# Designing a minibinder for a lipopolysaccharide-assembly protein

A proline sits where a loop runs into a helix on our target, a lipopolysaccharide-assembly protein from Bacteroidota. Its ring offers a small nonpolar surface in a largely polar site. The binder has 63 residues, arranged as two helices joined by a loop.

Target sequence: MGLSSCKVYSFKDVSIPPQVKSIHIGYIENRARLVNPQLAPQLNDKLRQKINQQASKLSQIQDPGADYDVSGSITDYNYTTSGISNQQAASNRLNVTVHIIFKNHLDPTGKTVAPADFEADVTRNFDFAASLSITDAEQQLLPTIVSNMTDEIFNKLFSNW

Starting binder: DPEKEEKIEEFNLRMARQFRQMMLDLEEKYGGKPFDQKEFNRAMKEAMKQYQKELKEFMKSLQ

This is the structural model for those sequences.
């Protein structure tokens, strides 16, 4: 005997205070010293898609005067060694940081309408085999970087109230 | 090769500025209006095509 599908909970939409009607996502530009020119545009595309899909009660508008205003930049994109075997690099690590600025124009203190204004860094690390060239690593990792960074930014915006 | 590395960095910065400018142009064109995901996807697809063309030409110039 199967259970009815009406017990399936949607995990797509986040809980938003009912007073909040609009959000602006400013262009998150690349300000890192090492620039991958595809990273910022793909991150911006994916983040906007995720907000449309999972914060669907918010009208995304192209006006920084929206109730919620998000801006930021990619501040770090660098490589380090992450694993060593026989005193040689066995894996490398790509480190990516996005700095986020969130403003609640309805209530910057968040006391009546959550959340308060905040700034945060979102950092993720992506390991790859040291035998893989940097160019190939970037090509292989880019979709994963975009997806993971998008999820983490979304969580920072909507899940820690 | 420091000269090649400098040319690559300059190319990457120029491409990043082109993508940023595309986004600024969209925001100016549609300012105050609801975000149109289909128009954004179309503009991004066209910008990515242009990037690939310029990348191909740039790689040839490095030979």
């Amino acid at each position: 005997m199967g259970l009815s599908s009406c017990k399936v909970y949607s995990f797509k939409d986040v809980s938003i205070p009912p007073q909040v009607k609009s959000i602006h996502i400013g262009y998150i530009e690349n300000r890192a010293r090492l620039v991958n020119p595809q990273l910022a545009p793909q991150l911006n595309d994916k983040l906007r898609q995720k907000i449309n899909q999972q914060a669907s009660k918010l009208s995304q508008i192209q006006d920084p005067g929206a109730d919620y205003d998000v801006s930021g930049s990619i501040t770090d994109y660098n490589y380090t060694t992450s694993g060593i075997s026989n005193q040689q690099a066995a894996s490398n690590r790509l480190n990516v940081t996005v700095h986020i600025i969130f403003k609640n124009h309805l209530d910057p203190t968040g006391k009546t309408v959550a959340p308060a204004d905040f700034e945060a860094d979102v950092t993720r690390n992506f390991d790859f085999a040291a035998s893989l060239s940097i160019t190939d690593a970037e090509q292989q990792l880019l979709p994963t970087i975009v997806s993971n960074m998008t999820d983490e930014i979304f969580n920072k915006l909507f899940s820690n109230w | 090769d420091p000269e090649k590395e400098e040319k690559i960095e300059e190319f990457n910065l120029r491409m990043a500025r082109q993508f940023r400018q595309m986004m600024l142009d969209l925001e100016e064109k549609y300012g105050g209006k609801p975000f149109d995901q289909k128009e954004f996807n179309r503009a991004m697809k066209e910008a990515m095509k242009q990037y690939q063309k310029e990348l191909k030409e740039f790689m040839k110039s490095l030979q």

All structures and effects here reflect a computer model's assessment of the interface, not measurements. Each step makes one or more swaps in the baseline, the best design so far, and is compared with it.

## The two helices and the proline patch

Step 1 makes three swaps in the binder: Tyr30→Val, Phe40→Ala and Met48→Phe. In the baseline, Tyr30 grazes the target's Gln62, Phe40 rests on its Asp45 and Arg48, and Met48 meets its Gln38. The variant is predicted to bind far worse, with no reliable placement on the target. Removing the ring at position 40 may leave a gap, but the swaps cannot be judged separately.

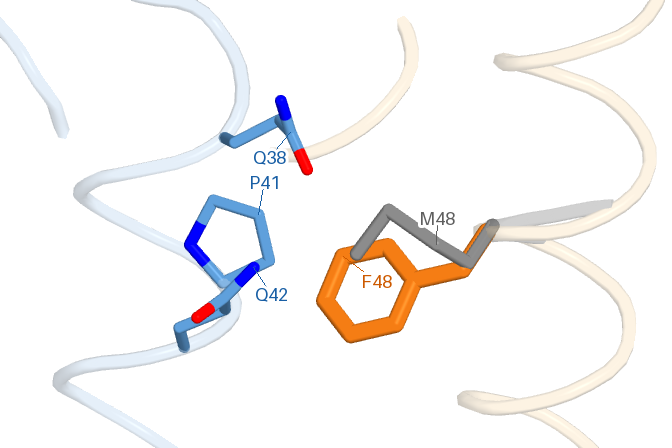
Met48→Phe, overlaid on the baseline pose near the target's Gln38, Pro41 and Gln42, with the old side chain gray, the new one orange and target residues blue. Each close-up shows one of several predicted models, with close polar atoms joined by dashes; a bond that most other predictions lack is treated as absent in the text.

Step 2 is Ala16→Asp in helix 1, where the alanine lightly touches the target's Val35 and Pro37. It underperforms in silico. The aspartate packs against the target's Asn30, and binder Glu9 gains a salt bridge to the target's Arg33, while binder Asn12 loses its packing on Val35. In this setting, the new contacts may not repay the cost of putting a charge near nonpolar residues.

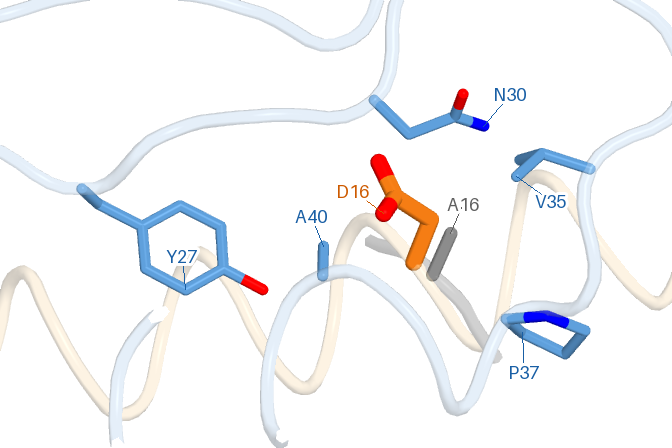
Ala16→Asp beside the target's Asn30, Val35 and Pro37.

Step 3, Phe19→Val, replaces a helix 1 ring that lies against the target's Pro37 and Pro41. Predicted binding is much worse, and the model finds no dependable pose. This lone swap shows that the position matters. Aromatic faces pack well against proline rings, and valine is probably too short to reach across both.

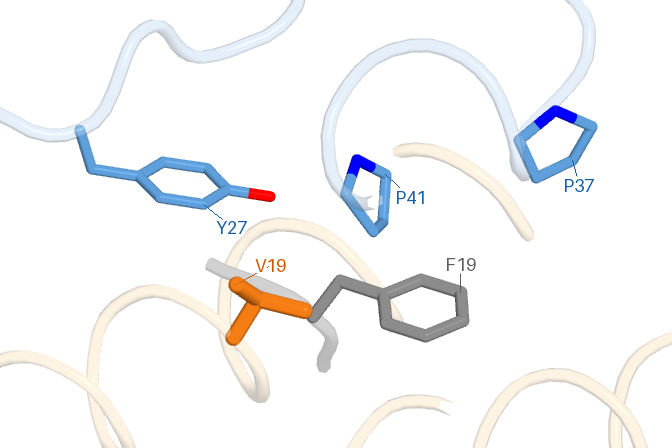
Phe19→Val with the target's Tyr27, Pro37 and Pro41.

Step 4 pairs Phe19→Tyr, at the same prolines, with Phe35→Asp. Binder Phe35 sits in the loop, packing on the target's Arg48, Gln60 and Gln62 and sharing a backbone hydrogen bond with Gln60. The pair underperforms badly in silico, leaving the pose uncertain. Either a buried hydroxyl at 19 or the lost ring at 35 could be responsible.

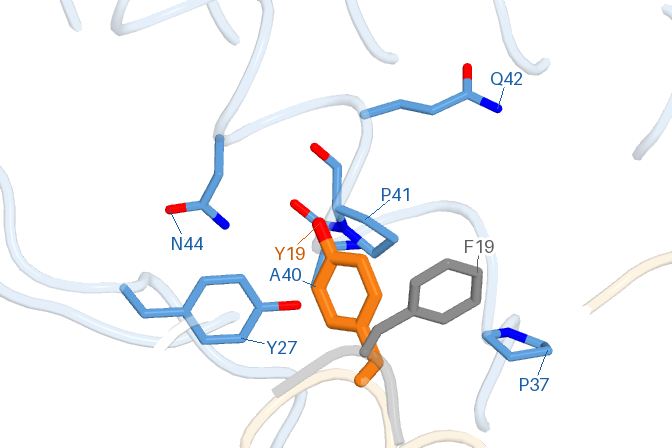
Phe19→Tyr, overlaid on the baseline pose near the target's Tyr27, Pro37 and Pro41.

In step 5, the swaps are Glu27→Asp and Tyr51→Arg. Binder Glu27 hydrogen-bonds to the target's His24 and packs on its Gln62, while Tyr51, in helix 2, covers its Pro37 and Gln38. This design is predicted to bind far worse and has no convincing pose. Aspartate has less reach than glutamate, and arginine may be a poor substitute for a ring against proline.

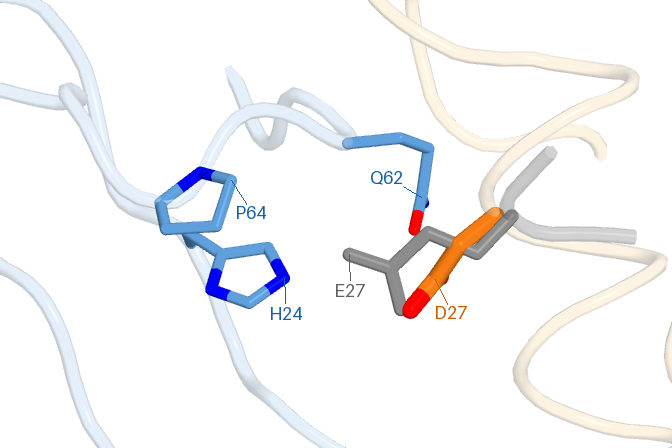
Glu27→Asp near the target's His24 and Gln62.

Step 6 combines Asp36→Thr, Phe40→Met and Met44→Ile. Binder Asp36 has no lasting target contact, Phe40 lies on the target's Asp45 and Arg48, and Met44 on its Pro41. The result is a large drop in predicted binding, with no trustworthy complex. Trading a flat ring for a flexible chain, and a flexible chain for a branched one, plausibly spoils the fit of helix 2.

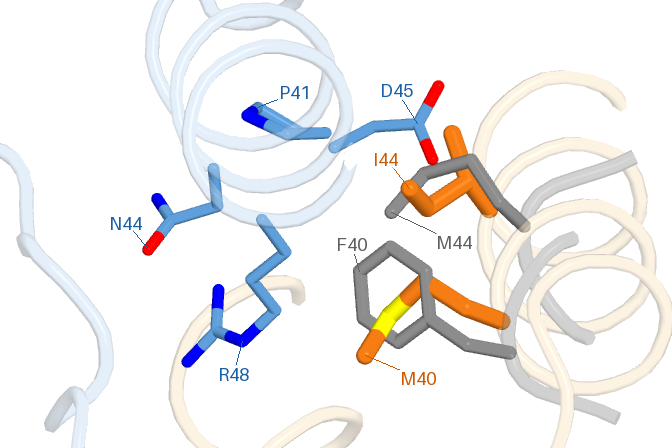
Phe40→Met and Met44→Ile facing the target's Pro41, Asp45 and Arg48.

Step 7 brings Met15→Ala, Tyr30→Phe and Gln37→Tyr. Binder Met15 packs on the target's Pro37, and Tyr30 brushes its Gln62. Binder Gln37 hydrogen-bonds to the target's Asp45 and Asn52 and leans on its Gln49. In silico, the variant underperforms by a wide margin, and its position is unresolved. Tyrosine may fit poorly where the amide bonded, though the lost methionine packing could also matter.

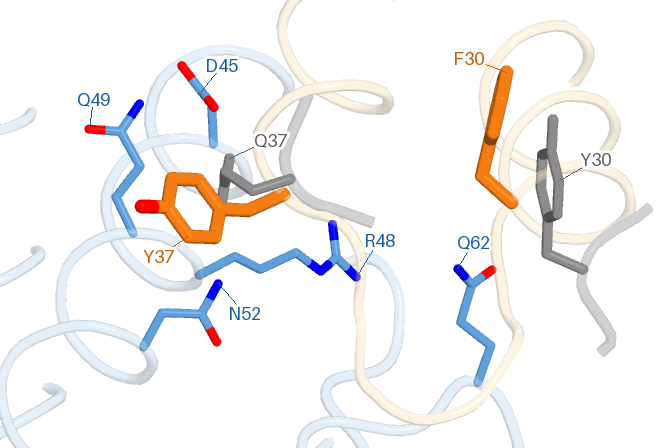
Gln37→Tyr and Tyr30→Phe, overlaid on the baseline pose near the target's Asp45, Gln49, Asn52 and Gln62.

## The connecting loop and the edges of the site

Step 8 is Lys33→Val, at a loop residue whose backbone hydrogen-bonds to that of the target's Gln62. It is predicted to bind worse. The binder takes a different pose, in which the valine makes no steady contact. A side chain can influence a backbone bond, and valine's branching may favor another loop shape.

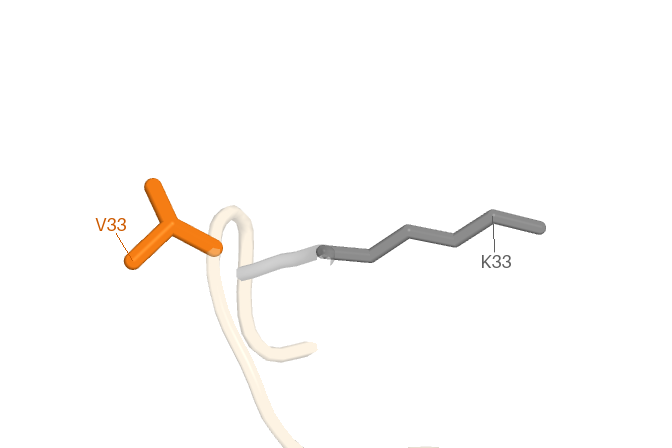
Lys33→Val, with the earlier binder overlaid on the new pose and no target residue near enough to draw.

Step 9, Leu13→Arg, changes a helix 1 residue that packs on the target's Val35. The variant outperforms the baseline in silico and replaces it. The arginine only skims the target's Arg33 and Val35, so the contacts do not explain the gain. A polar side chain may simply suit this edge position.

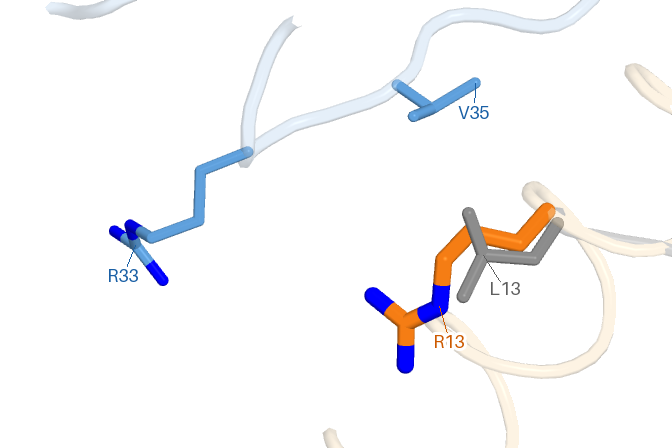
Leu13→Arg beside the target's Arg33 and Val35.

Step 10 tries Tyr30→His, Pro34→Gly and Met44→Phe. In the new baseline, binder Tyr30 makes a backbone-mediated hydrogen bond with the target's Gln62, Pro34 grazes its Gln60, Ile61 and Gln62, and Met44 rests on its Pro41. Binding is predicted to be far worse, and no clear pose emerges. Glycine could loosen the loop, or phenylalanine could crowd Pro41.

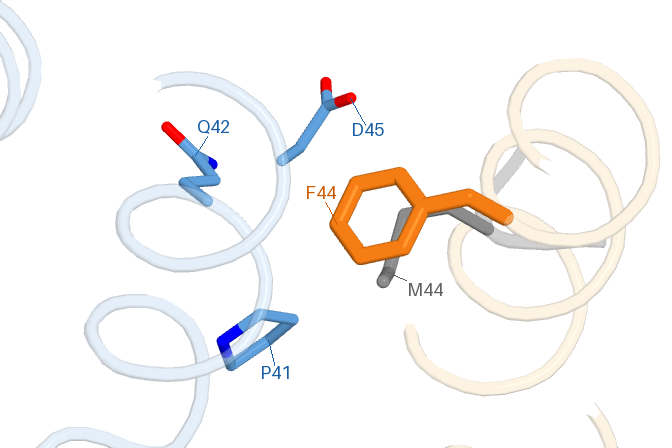
Met44→Phe, overlaid on the baseline pose near the target's Pro41, Gln42 and Asp45.

Step 11 joins Arg20→Lys with Ala47→Leu. Binder Arg20 packs on the target's Tyr27 and Glu29 and forms a salt bridge with the latter, while Ala47 has no regular contact. The design underperforms in silico. Yet lysine keeps both packing and salt bridge, and leucine stays off the target, so the contacts leave this loss unexplained.

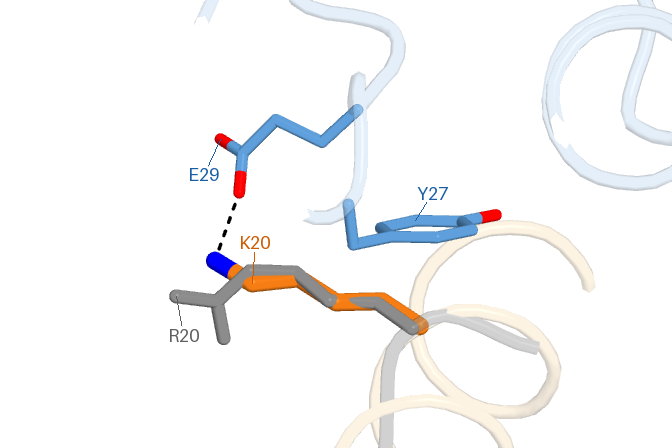
Arg20→Lys with the target's Tyr27 and Glu29.

Step 12 consists of Gly31→His, Gly32→Ser and Tyr51→Arg. Binder Gly31 just reaches the target's Gln62, Gly32 bonds to it backbone to backbone, and Tyr51 lies on the target's Pro37 and Gln38. The variant is predicted to bind much worse and cannot be placed with confidence. The turn may need glycine's flexibility. Arginine at 51 also appeared in step 5, which makes it suspect, though it is never tested alone.

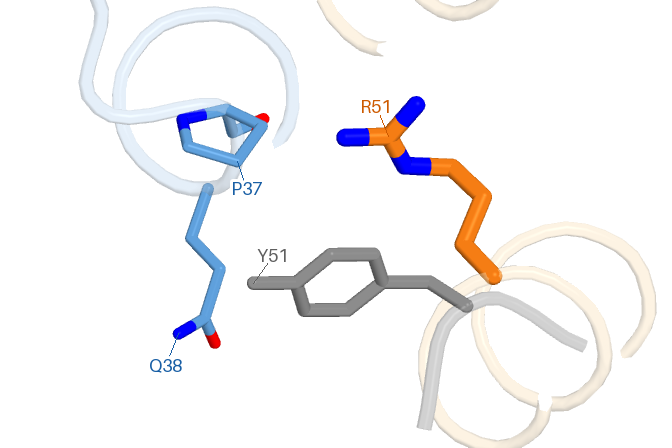
Tyr51→Arg, overlaid on the baseline pose by the target's Pro37 and Gln38.

## The face toward the target's Tyr27 and Asp45

Step 13 makes Arg20→Ile and Gln37→Val. These replace the binder residue that pairs with the target's Glu29 and the one that hydrogen-bonds to its Asp45 and Asn52. The design underperforms heavily in silico, without a settled pose. Neither new side chain can hydrogen-bond, and both branch close to the backbone, which helices tend to disfavor. Either swap could be the cause.

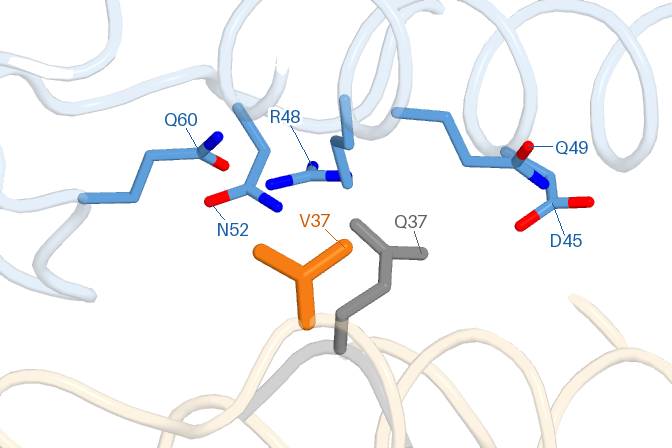
Gln37→Val near the target's Asp45, Gln49 and Asn52.

Step 14 combines Ala16→Asp, Met23→Tyr and Glu27→Ile, all in helix 1. Binder Ala16 lightly touches the target's Asn30, Val35 and Pro37, Met23 packs on its Tyr27 and Arg48, and Glu27 hydrogen-bonds to its His24. The combination is predicted to bind better, and all three swaps enter the baseline.

The pose shifts. Binder Asp16 hydrogen-bonds to the target's Asn30, and Ile27 packs on its Arg48 and Gln62. Binder Tyr23 spreads across the target's Tyr27, Pro41, Asn44 and Asp45 and bonds to the Asn44 backbone. Binder Gly32, Pro34 and Met44 gain contacts with the target's Arg48, Asn52 and Gln38, respectively, while Asn12 and Met15 leave its Pro37. The broad tyrosine contact is a plausible cause, but it is not isolated. Since Asp16 alone was unfavorable in step 2, it either depends on its context or is outweighed by its partners.

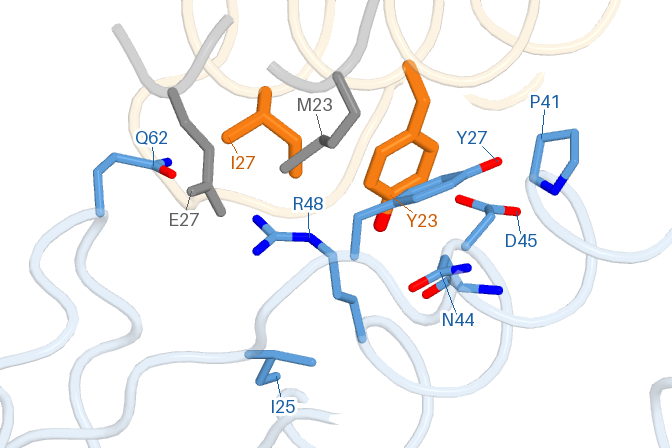
Met23→Tyr and Glu27→Ile among the target's Tyr27, Pro41, Asn44, Asp45, Arg48 and Gln62.

Step 15 introduces Asp16→Tyr, Arg20→Trp and Phe40→Trp. Binder Asp16 bonds to the target's Asn30, Arg20 now packs only on its Tyr27, and Phe40 covers its Pro41, Gln42 and Asp45. Predicted binding is far worse. Tyr16 bonds to the backbone of the target's Asn30, Trp20 stays on its Tyr27, and Trp40 bonds to its Asp45. However, the pose shifts, and the contacts just gained by binder Gly32, Pro34 and Met44 disappear. The added bulk probably displaces the binder.

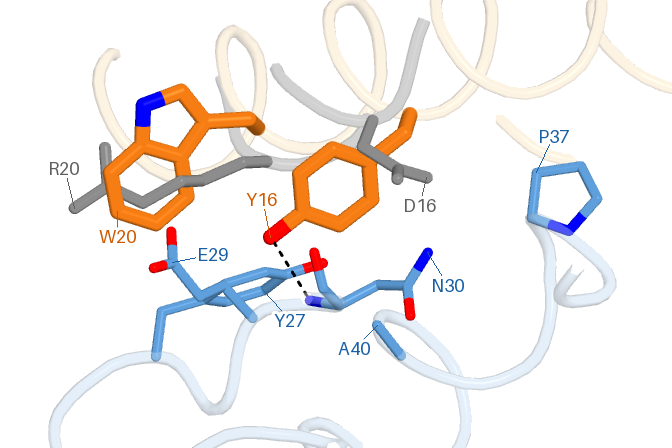
Asp16→Tyr and Arg20→Trp near the target's Tyr27, Glu29 and Asn30.

Step 16 swaps Tyr30→Asn and Gln52→Leu, at binder positions that have no steady target contact in the baseline. The pair outperforms it in silico and is carried forward. Neither new residue engages the target, but binder Tyr23 gains a hydrogen bond to the target's Arg48. The benefit is probably indirect, perhaps through the binder's own shape.

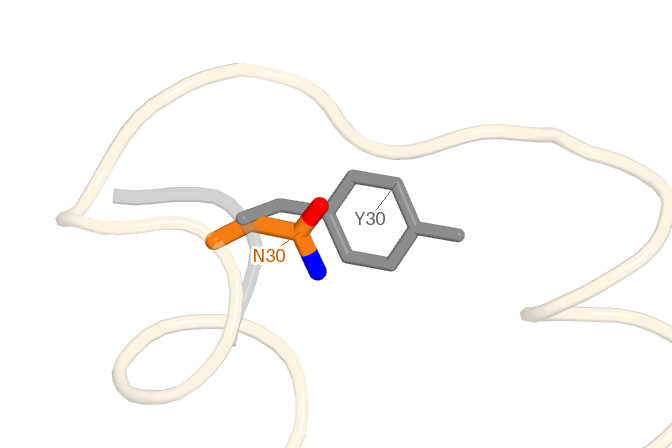
Tyr30→Asn, with no target residue close enough to show.

Step 17 tests Glu9→Ile, Arg20→Glu and Ile27→Glu. Binder Glu9 forms a salt bridge with the target's Arg33, Arg20 lies on its Tyr27, and Ile27 packs on its Arg48 and Gln62. Predicted binding is about the same, so the baseline stays. Ile9 packs on the target's Arg33 and Glu27 forms a salt bridge with its Arg48, but Glu20 brings a like charge near its Glu29. Binder Tyr23 and Phe40 also lose some contacts. Gains and losses may cancel.

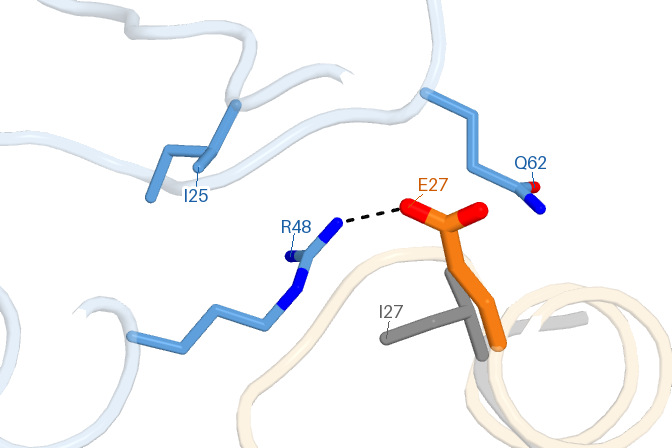
Ile27→Glu beside the target's Arg48 and Gln62.

Step 18 makes Asn12→Gln, Tyr23→Phe and Gln37→Arg. Binder Asn12 grazes the target's Val35, Tyr23 bonds to its Asn44 backbone and Arg48, and Gln37 bonds to its Asp45 and Gln49. The variant matches the baseline in silico, roughly, and is not kept. Gln12 remains peripheral, Phe23 keeps the broad packing without the hydrogen bonds, and Arg37 forms a salt bridge with the target's Asp45. Binder Phe40 loses the target's Pro41, and Tyr51 its bond to the Val35 backbone. The ring at 23 may matter more than its hydroxyl, unless Arg37 is compensating.

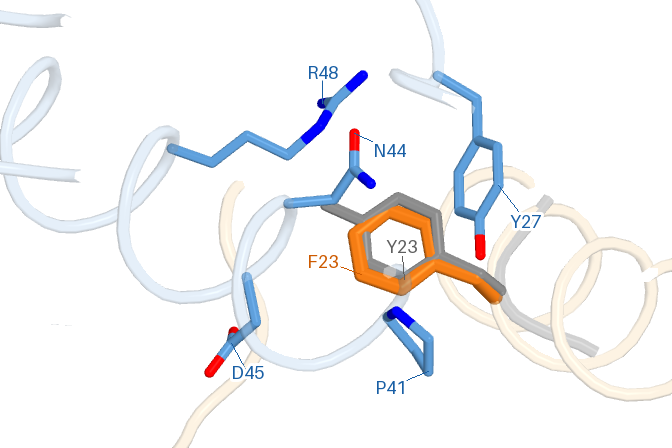
Tyr23→Phe among the target's Tyr27, Pro41, Asn44, Asp45 and Arg48.

## What the target wants

The best design comes from step 16 and carries Leu13→Arg, Ala16→Asp, Met23→Tyr, Glu27→Ile, Tyr30→Asn and Gln52→Leu. It is predicted to bind far better than the starting binder, with a confidently modelled interface.

Final binder: DPEKEEKIEEFNRRMDRQFRQMYLDLIEKNGGKPFDQKEFNRAMKEAMKQYLKELKEFMKSLQ

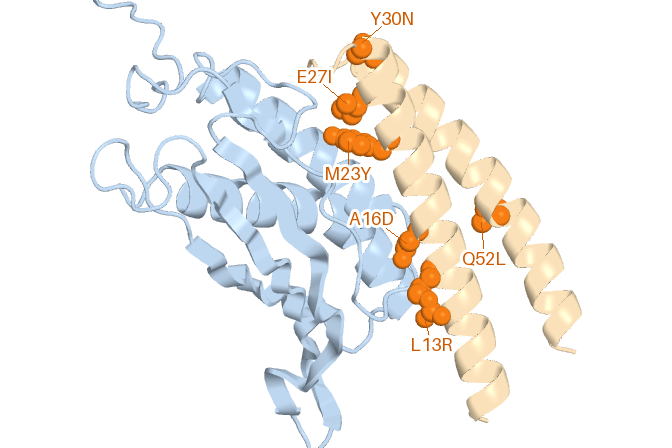
The final complex, with the target pale blue, the binder pale orange and side chains that differ from the start as orange spheres.

The predictions favor aromatic and nonpolar cover for the target's Pro37, Gln38 and Pro41, supplied by binder Phe19, Phe40, Met44, Met48 and Tyr51. Only Phe19 among these is tested alone. They also favor an aromatic ring at binder position 23, reaching from the target's Tyr27 to its Asp45.

Around this core, the favored designs have a long hydrogen-bond donor at binder position 37, glutamine or arginine, facing the target's Asp45. Binder Asp16 meets the target's Asn30 and Glu9 its Arg33, while position 27 accommodates isoleucine or glutamate against its Arg48. At the edge, arginine is preferred to leucine at binder position 13.

The predictions argue against shrinking binder Phe19 or putting valine at 33. With less certainty, because the swaps come in groups, they discourage altering the loop's glycines and proline, replacing Phe40 or Tyr51, and adding large rings at 16, 20 and 40 together.